The target is the major type 1 subunit fimbrin (pilin) from Variovorax.

Target sequence: MNQFTIAKIVAVAALGVAAQSAFAIDGTVNFKGKIIEAPCSIAGESKNQNVELGTISTAYMATADGTKSTPVPFVIKLMNCGETATGATVTFSGPPHADNSAYLAVGLGETDPAAGVGIEVLDSAGSQIANNAASANYSLGKGDFSLQFKAGYVTTKKDTVKSGSGNAVANFTIAYK

Starting binder, a minibinder: SSEPSALMEWRDSVMAKGEPEKFKDRVKALQTDPELQKHYKRYVAMTDGEARVAYFREHVLPQ

Here is the predicted structure of the unmutated complex.
Amino acid sequence: MNQFTIAKIVAVAALGVAAQSAFAIDGTVNFKGKIIEAPCSIAGESKNQNVELGTISTAYMATADGTKSTPVPFVIKLMNCGETATGATVTFSGPPHADNSAYLAVGLGETDPAAGVGIEVLDSAGSQIANNAASANYSLGKGDFSLQFKAGYVTTKKDTVKSGSGNAVANFTIAYK
Amino acid sequence: SSEPSALMEWRDSVMAKGEPEKFKDRVKALQTDPELQKHYKRYVAMTDGEARVAYFREHVLPQ
Repeated sequence: MNQFTIAKIVAVAALGVAAQSAFAIDGTVNFKGKIIEAPCSIAGESKNQNVELGTISTAYMATADGTKSTPVPFVIKLMNCGETATGATVTFSGPPHADNSAYLAVGLGETDPAAGVGIEVLDSAGSQIANNAASANYSLGKGDFSLQFKAGYVTTKKDTVKSGSGNAVANFTIAYK
Repeated sequence: SSEPSALMEWRDSVMAKGEPEKFKDRVKALQTDPELQKHYKRYVAMTDGEARVAYFREHVLPQ
């Protein structure tokens, strides 16, 4: 096969390439992910979750400073923990309540925020995880784990309790042992 | 209530952009930056709902 025979083959191949583009595709699937150095991955549903604290009356919350609504459970799901995963602590960080920085502020950036109440986060034993403080240790091993928490309202100043939005935001950070 | 707050809108935006450190840095600034703390105290003291939301966006959230 000389250079002239190769040139004819290239021309046929160019037409064949155009014919290959006639095999239409019906759609695209994009797979996205990341491989990380951390011992565990965080389940997608735990990365940006909403916790419904319910509707609590002002009459109840105005009873006394430190009055608490019934805590609502929530979890942070860890997945694919390797054999080196022995424990974790979790820190919740959000805008601090003006009366007590250990609590999350509520209703920030809203037209009708509640007053005199903040949000408390609790560990599985019911102990407070203060805003910007690390939790007690959660034991880990190989596999999947659900880190158990609770959240609820706490009255900061009973005489200032006012109805309104009790919404808050926080980020969380996991520190592995 | 059902309407997203200015804070939630901003937090969700920075998370969607893959910039979670901006939220963390702003939360830290509310505790450490005297000029931001003046704005935060001003915001907390406001009583007009629309004016306080506008003030929050302009002076408490990053530009």

Every structure and outcome below is computed: a structure prediction model's interface score, not a laboratory assay, decides how each design is judged.

### Arg52 to Leu

The first swap replaces Arg52, on the binder's fourth helix, with leucine. The starting design has no reliable predicted placement on the target, so no contacts can be assigned to the arginine. The swap trades a long, positively charged side chain for a shorter, greasy one.

Scoring of Arg52 to Leu against the target places it below the running best, as a prediction. Leu52 has no dependable placement either, so the contacts offer no explanation. Arg52 stays.

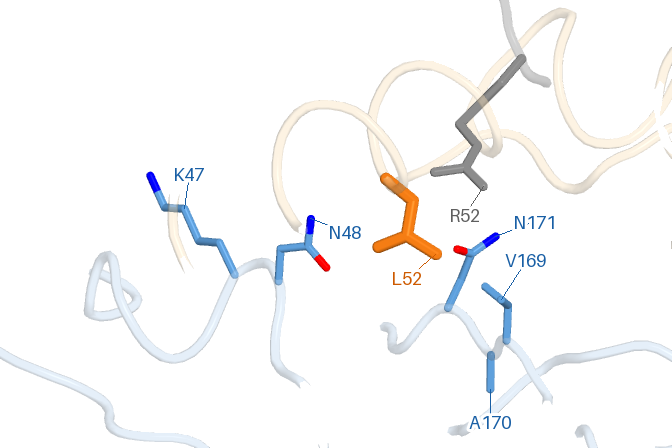
Close-up of Arg52 to Leu, with the old binder laid onto the new pose: the old side chain is gray, the new one orange, and target residues including Val169, Ala170 and Asn171 are blue. Throughout, dashed lines are the polar contacts of just the one model drawn; the discussion ignores those that don't recur across predictions.

### Ser5 to Asp with Leu7 to Tyr

Two swaps come together at the start of the binder. Ser5, in the leading loop, becomes aspartate, and Leu7, on the first helix, becomes tyrosine. Neither old residue has a trustworthy modelled contact. One swap adds negative charge; the other adds an aromatic ring and a polar group.

The pair's predicted consequence for complex formation with the target is a loss. No reliable pose appears, and the two effects cannot be separated. Both original residues remain in the incumbent.

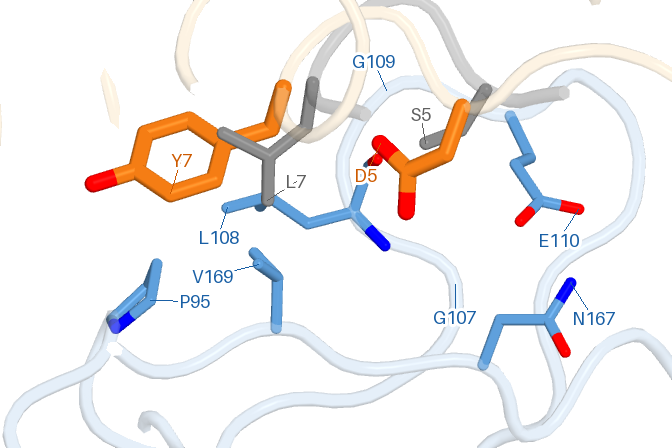
Close-up of Ser5 to Asp and Leu7 to Tyr, with target residues including Pro95, Leu108, Glu110 and Val169.

### Phe56 to Leu

Phe56 lies on the fourth helix, and here it becomes leucine. The residue stays hydrophobic but loses its aromatic ring. The incumbent still lacks a dependable pose, so the phenylalanine's role at the interface is unknown at this point.

For Phe56 to Leu, predicted binding goes down. The new side chain has no settled contacts, and any reason would be guesswork. Phe56 is kept.

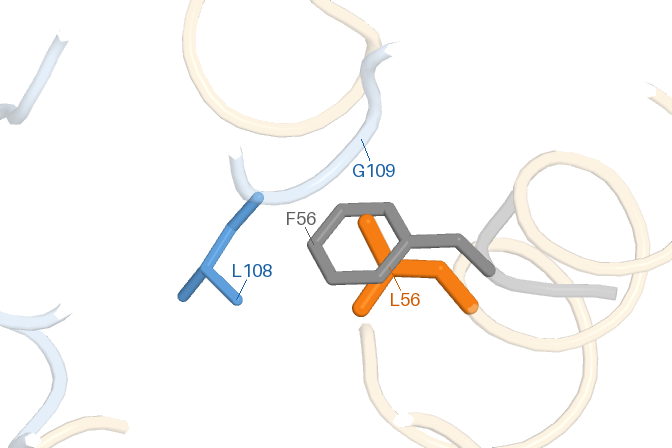
Close-up of Phe56 to Leu, with target residues Leu108 and Gly109.

### Arg11 to Glu with Phe56 to Tyr

This design reverses the charge at position 11, on the first helix, and puts tyrosine at position 56, which keeps a ring but adds a polar group. Neither Arg11 nor Phe56 has an assignable contact beforehand.

Scoring of the pair against the target places it below the running best, again by prediction. The placement remains uncertain, and nothing shows which swap matters more. The incumbent is unchanged.

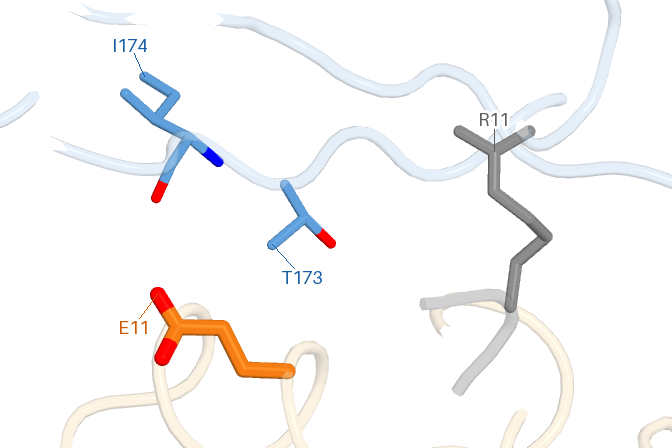
Close-up of Arg11 to Glu, with the old binder laid onto the new pose and target residues Thr173 and Ile174.

### Glu50 to Lys with Val53 to Gly

Both swaps fall on the fourth helix. Glu50 becomes lysine, reversing its charge, and Val53 becomes glycine, which removes the side chain altogether. The old residues have no contacts that can be read with confidence.

The predicted consequence for complex formation is a loss. Glycine tends to loosen a helix, which may contribute, but the paired swaps leave that untested. Glu50 and Val53 stay.

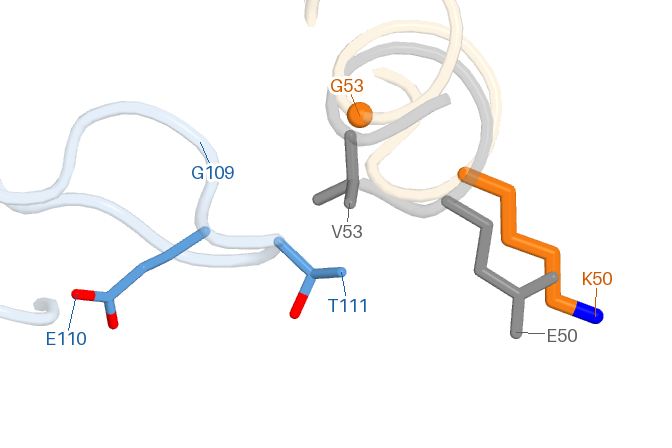
Close-up of Glu50 to Lys and Val53 to Gly, with target residues Gly109, Glu110 and Thr111.

### Arg11 to Tyr

Position 11 returns, this time as tyrosine. The arginine it replaces still has no reliable contact. The swap removes a positive charge and brings in an aromatic ring with a polar group.

For Arg11 to Tyr, predicted binding goes up, and the design becomes the new incumbent. The model now settles on a placement in which Tyr11 rests against the target's Val169 and hydrogen-bonds to its Asn171. Tyrosine probably suits this spot because it can meet a hydrophobic residue and a polar one at once.

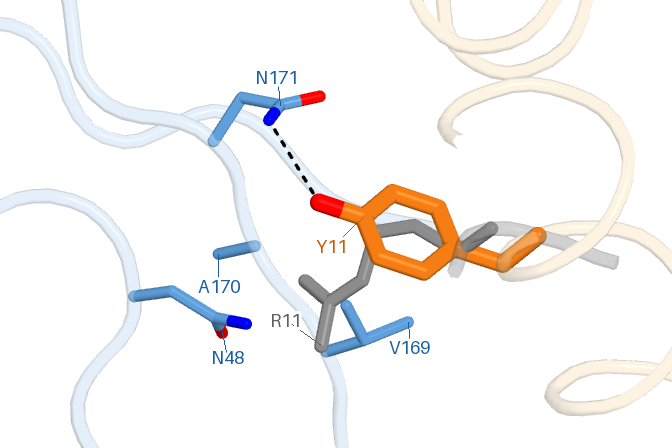
Close-up of Arg11 to Tyr, with target residues Asn48, Val169, Ala170 and Asn171.

### Gly49 to Ala

Gly49, on the fourth helix, makes only marginal contact with the target's Thr111. Alanine adds a single methyl group.

Scoring of Gly49 to Ala against the target places it level with the running best, in prediction. Ala49 sits more firmly against Thr111, and the binder's Leu7 gains contact with Pro95. These additions are probably too small to shift the result. The incumbent keeps Gly49.

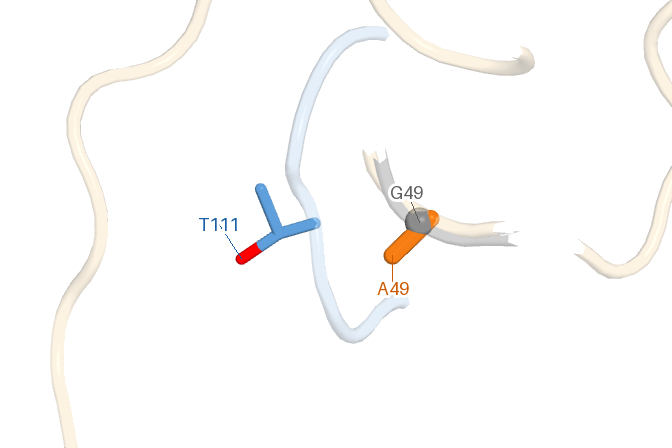
Close-up of Gly49 to Ala, with target residue Thr111.

### Ser5 to Ala with Tyr43 to Val

In the incumbent, Ser5 lies against the target's Glu110. Tyr43, on the third helix, covers Leu108 and hydrogen-bonds to the backbone of Gly109. This design makes Ser5 alanine and Tyr43 valine, removing a polar group from each and the ring from position 43.

The predicted consequence for complex formation is a large loss, and the reliable pose disappears. Valine cannot replace tyrosine's side-chain hydrogen bond, a likely part of the problem, but the share owed to Ser5 is unknown. Both swaps are dropped.

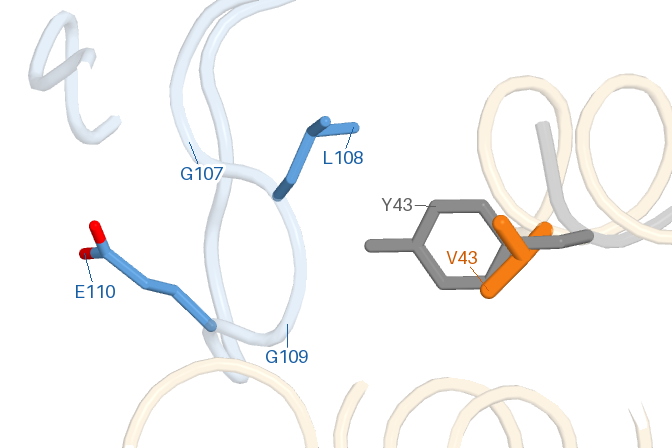
Close-up of Tyr43 to Val, laid onto the earlier design's pose, with target residues Gly107, Leu108, Gly109 and Glu110.

### Leu7 to Phe

Leu7 nestles against the target's Leu108 and Val169. The swap to phenylalanine keeps the position hydrophobic but makes it larger and aromatic.

For Leu7 to Phe, predicted binding goes down sharply, and the model no longer finds a dependable pose. Since greasiness is preserved, the likelier trouble is the ring's size or shape. Leu7 remains.

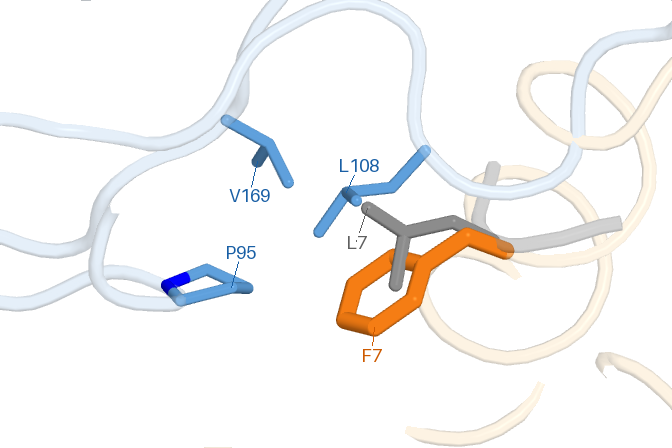
Close-up of Leu7 to Phe, laid onto the earlier design's pose, with target residues Pro95, Leu108 and Val169.

### Arg52 to Tyr

With a pose available, Arg52 can be seen lying along the target's Pro113. Here it becomes tyrosine, giving up its positive charge for an aromatic ring.

Scoring of Arg52 to Tyr against the target places it far below the running best, by prediction, and the confident placement is gone. Leucine, the earlier replacement, also removes the charge, so charge may matter here. The single contact with Pro113 does not explain so large a drop. Arg52 stays.

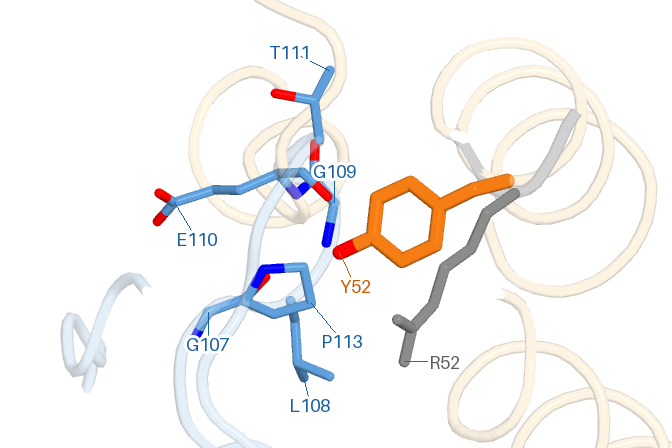
Close-up of Arg52 to Tyr, laid onto the earlier design's pose, with target residues including Leu108, Glu110, Thr111 and Pro113.

### Lys24 to Asp

Lys24, on the second helix, has no steady contact with the target. Aspartate is shorter and carries the opposite charge.

The predicted consequence for complex formation is a large gain, and this design becomes the incumbent. Asp24 hydrogen-bonds to the target's Asn171, the residue Tyr11 also engages. A short, polar side chain plausibly suits that partner better than a long lysine. The gain comes despite two changes elsewhere: the binder's Glu3 moves near the like-charged Glu110, and Gln31 loses a hydrogen bond to Asn132.

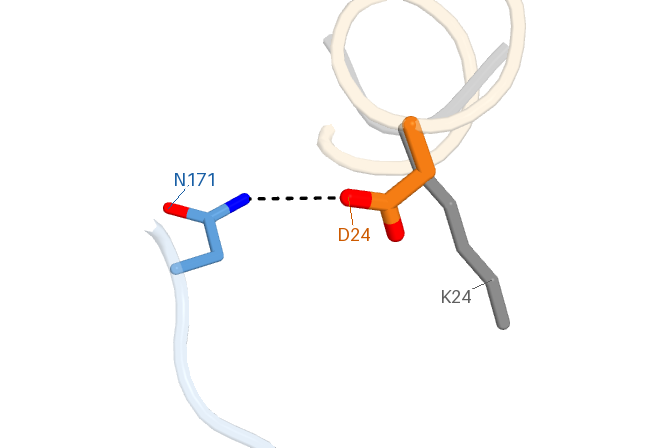
Close-up of Lys24 to Asp, with target residue Asn171.

### Tyr40 to Leu

Tyr40, on the third helix, hydrogen-bonds to the backbone of the target's Pro96 and lies against Ala98 and Leu108. Leucine can still offer a hydrophobic surface, but no side-chain hydrogen bond.

For Tyr40 to Leu, predicted binding goes down by a large margin, and no reliable pose survives. The missing polar group is a reasonable suspect. The incumbent keeps Tyr40.

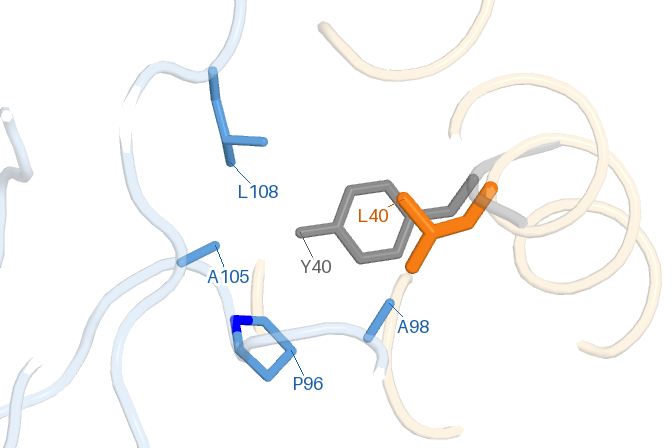
Close-up of Tyr40 to Leu, laid onto the earlier design's pose, with target residues Pro96, Ala98, Ala105 and Leu108.

### Ala6 to Leu

Ala6, near the start of the first helix, sits close against the target's Gly109, and the two share a backbone-to-backbone hydrogen bond. Leucine makes the side chain considerably bulkier.

Scoring of Ala6 to Leu against the target places it far below the running best, as predicted by the model. Yet Leu6 retains both contacts with Gly109. Elsewhere, Glu3 is no longer near Glu110, Arg52 leaves Pro113, and Val53 leaves Glu110. Crowding from the larger side chain is possible, but the contacts do not demonstrate it. Ala6 stays.

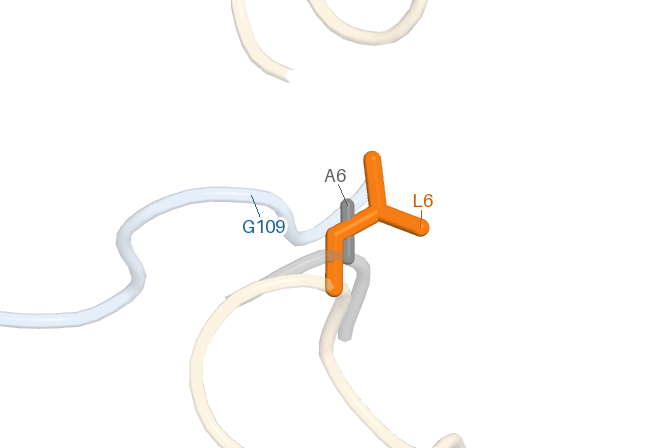
Close-up of Ala6 to Leu, with target residue Gly109.

### Phe23 to Leu

Phe23, on the second helix, touches the target's Gly94, Pro95, Val169 and Asn171. Leucine is hydrophobic too, but smaller and without a ring.

The predicted consequence for complex formation is a large loss. Leu23 gives up Gly94, picks up Ala170 and keeps the other three. The backbone of Pro20 gains a hydrogen bond to Asn171, while Gln31 loses its contact with Pro96, Arg52 its contact with Pro113, and Glu3 its closeness to Glu110. The smaller side chain probably fills this site less well. Phe23 is retained.

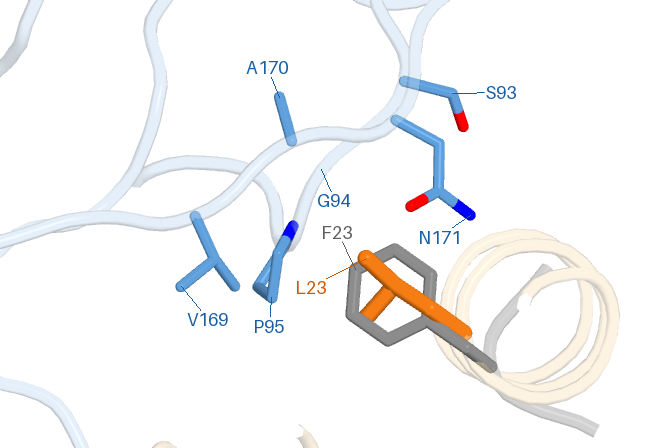
Close-up of Phe23 to Leu, with target residues including Gly94, Pro95, Val169 and Asn171.

### Tyr11 to Val

Tyr11, already part of the incumbent, rests on the target's Val169 and hydrogen-bonds to Asn171. Valine keeps some hydrophobic character but has no polar group.

For Tyr11 to Val, predicted binding goes down steeply. Val11 still meets Val169, but the hydrogen bond to Asn171 is gone, which likely accounts for some of the loss. Phe23 gains contact with Ala170, Arg52 leaves Pro113, and Glu3 is no longer near Glu110. Tyr11 stays.

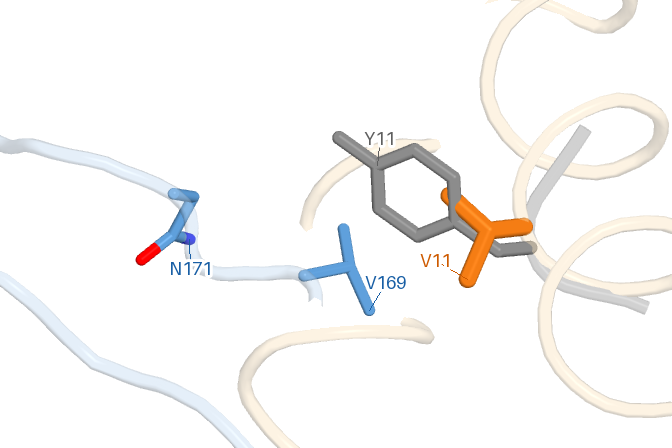
Close-up of Tyr11 to Val, with target residues Val169 and Asn171.

### Arg26 to Trp with Gly49 to Ala

Arg26, on the second helix, has no steady target contact, and Gly49 only grazes Thr111. The paired swaps place a large aromatic residue at position 26 and alanine at position 49.

Scoring of the pair against the target places it level with the running best, in prediction. Trp26 now covers Pro95, Ala49 sits against Thr111, and Phe23 reaches Ala170. Meanwhile Arg52 and Val53 lose their contacts with Pro113 and Glu110, and Glu3 moves away from Glu110. New contacts alone evidently need not raise the score. Neither swap is carried forward.

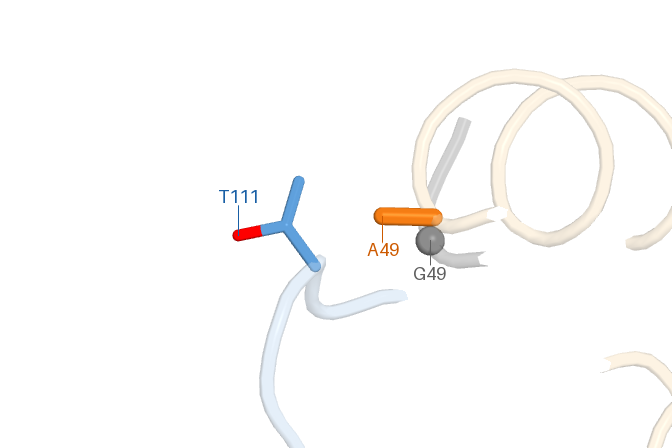
Close-up of Gly49 to Ala in the design that also carries Arg26 to Trp, with target residue Thr111.

### Gln31 to Met with Gly49 to Ala

Gln31, on the second helix, lies against the target's Pro96, and Gly49 still only grazes Thr111. Gln31 becomes methionine, similar in length but less polar, and Gly49 becomes alanine.

The predicted consequence for complex formation is a gain, and the pair enters the incumbent. Met31 keeps Pro96 and adds Asn132, while Ala49 touches Thr111 no more than glycine did. Ser5 gains contact with Gly109. Arg52 loses Pro113, Val53 loses Glu110, and Glu3 is no longer near Glu110. Methionine's hydrophobic length may help, but this design does not isolate it.

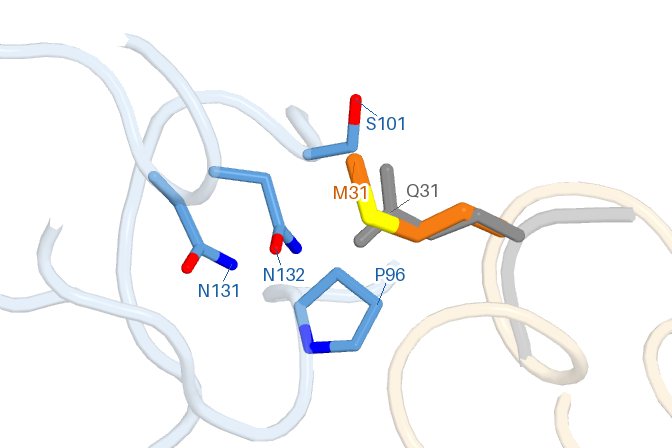
Close-up of Gln31 to Met, with target residues Pro96, Ser101, Asn131 and Asn132.

### Met31 to Ile

Met31 touches the target's Pro96 and Asn132. Isoleucine is also hydrophobic, but shorter and branched.

For Met31 to Ile, predicted binding goes down. Ile31 touches the same two residues, and the only listed loss is Ser5's contact with Gly109. The difference in side-chain shape may matter, though the contacts do not settle it. Met31 stays.

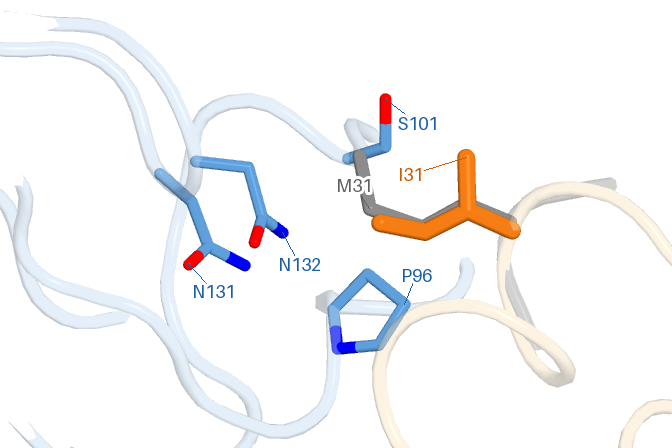
Close-up of Met31 to Ile, with target residues Pro96, Ser101, Asn131 and Asn132.

### The final design

The overall best is the design carrying Arg11 to Tyr, Lys24 to Asp, Gln31 to Met and Gly49 to Ala. Its predicted score is far better than the starting design's, and its modelled interface is confident.

Final sequence: SSEPSALMEWYDSVMAKGEPEKFDDRVKALMTDPELQKHYKRYVAMTDAEARVAYFREHVLPQ

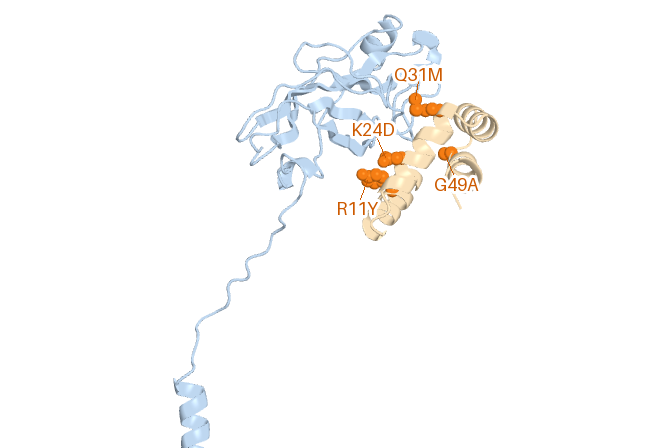
The whole final complex, with the target in pale blue, the binder in pale orange, and the side chains that differ from the start shown as orange spheres.

### What this target wants from a binder

The predictions favor a binder that covers the target's loops around Gly94 to Ala98 and Leu108 to Thr111, and also reaches Val169 and Asn171.

Around Val169 and Asn171, they favor Tyr11, which combines a ring with a polar group, Asp24, a short polar partner for Asn171, and Phe23, whose full aromatic bulk leucine does not match. Leu7 belongs beside them: phenylalanine alone fares far worse, and tyrosine also loses, though alongside a change at Ser5.

At the Pro96 and Leu108 loops, Tyr40 and probably Tyr43 are favored for joining hydrophobic cover to side-chain hydrogen bonds with the target's backbone. The evidence for Tyr43 is weaker because it changes together with Ser5. Ala6 is best left small beside Gly109. At position 31, methionine is favored over isoleucine, while its advantage over glutamine is seen only alongside Gly49 to Ala.

On the fourth helix, Phe56 meets Leu108 and Gly109 in the final model, and leucine scores worse there. Arg52 also resists both replacements, although it has no listed contact in the final design, so its role is unexplained. Alanine at position 49 appears neutral when tested alone.

The predictions therefore advise against enlarging Ala6, putting a ring at Leu7, or stripping the polar group from Tyr11 or Tyr40. They also caution against counting contacts as progress: Trp26 gains one without improving the predicted result.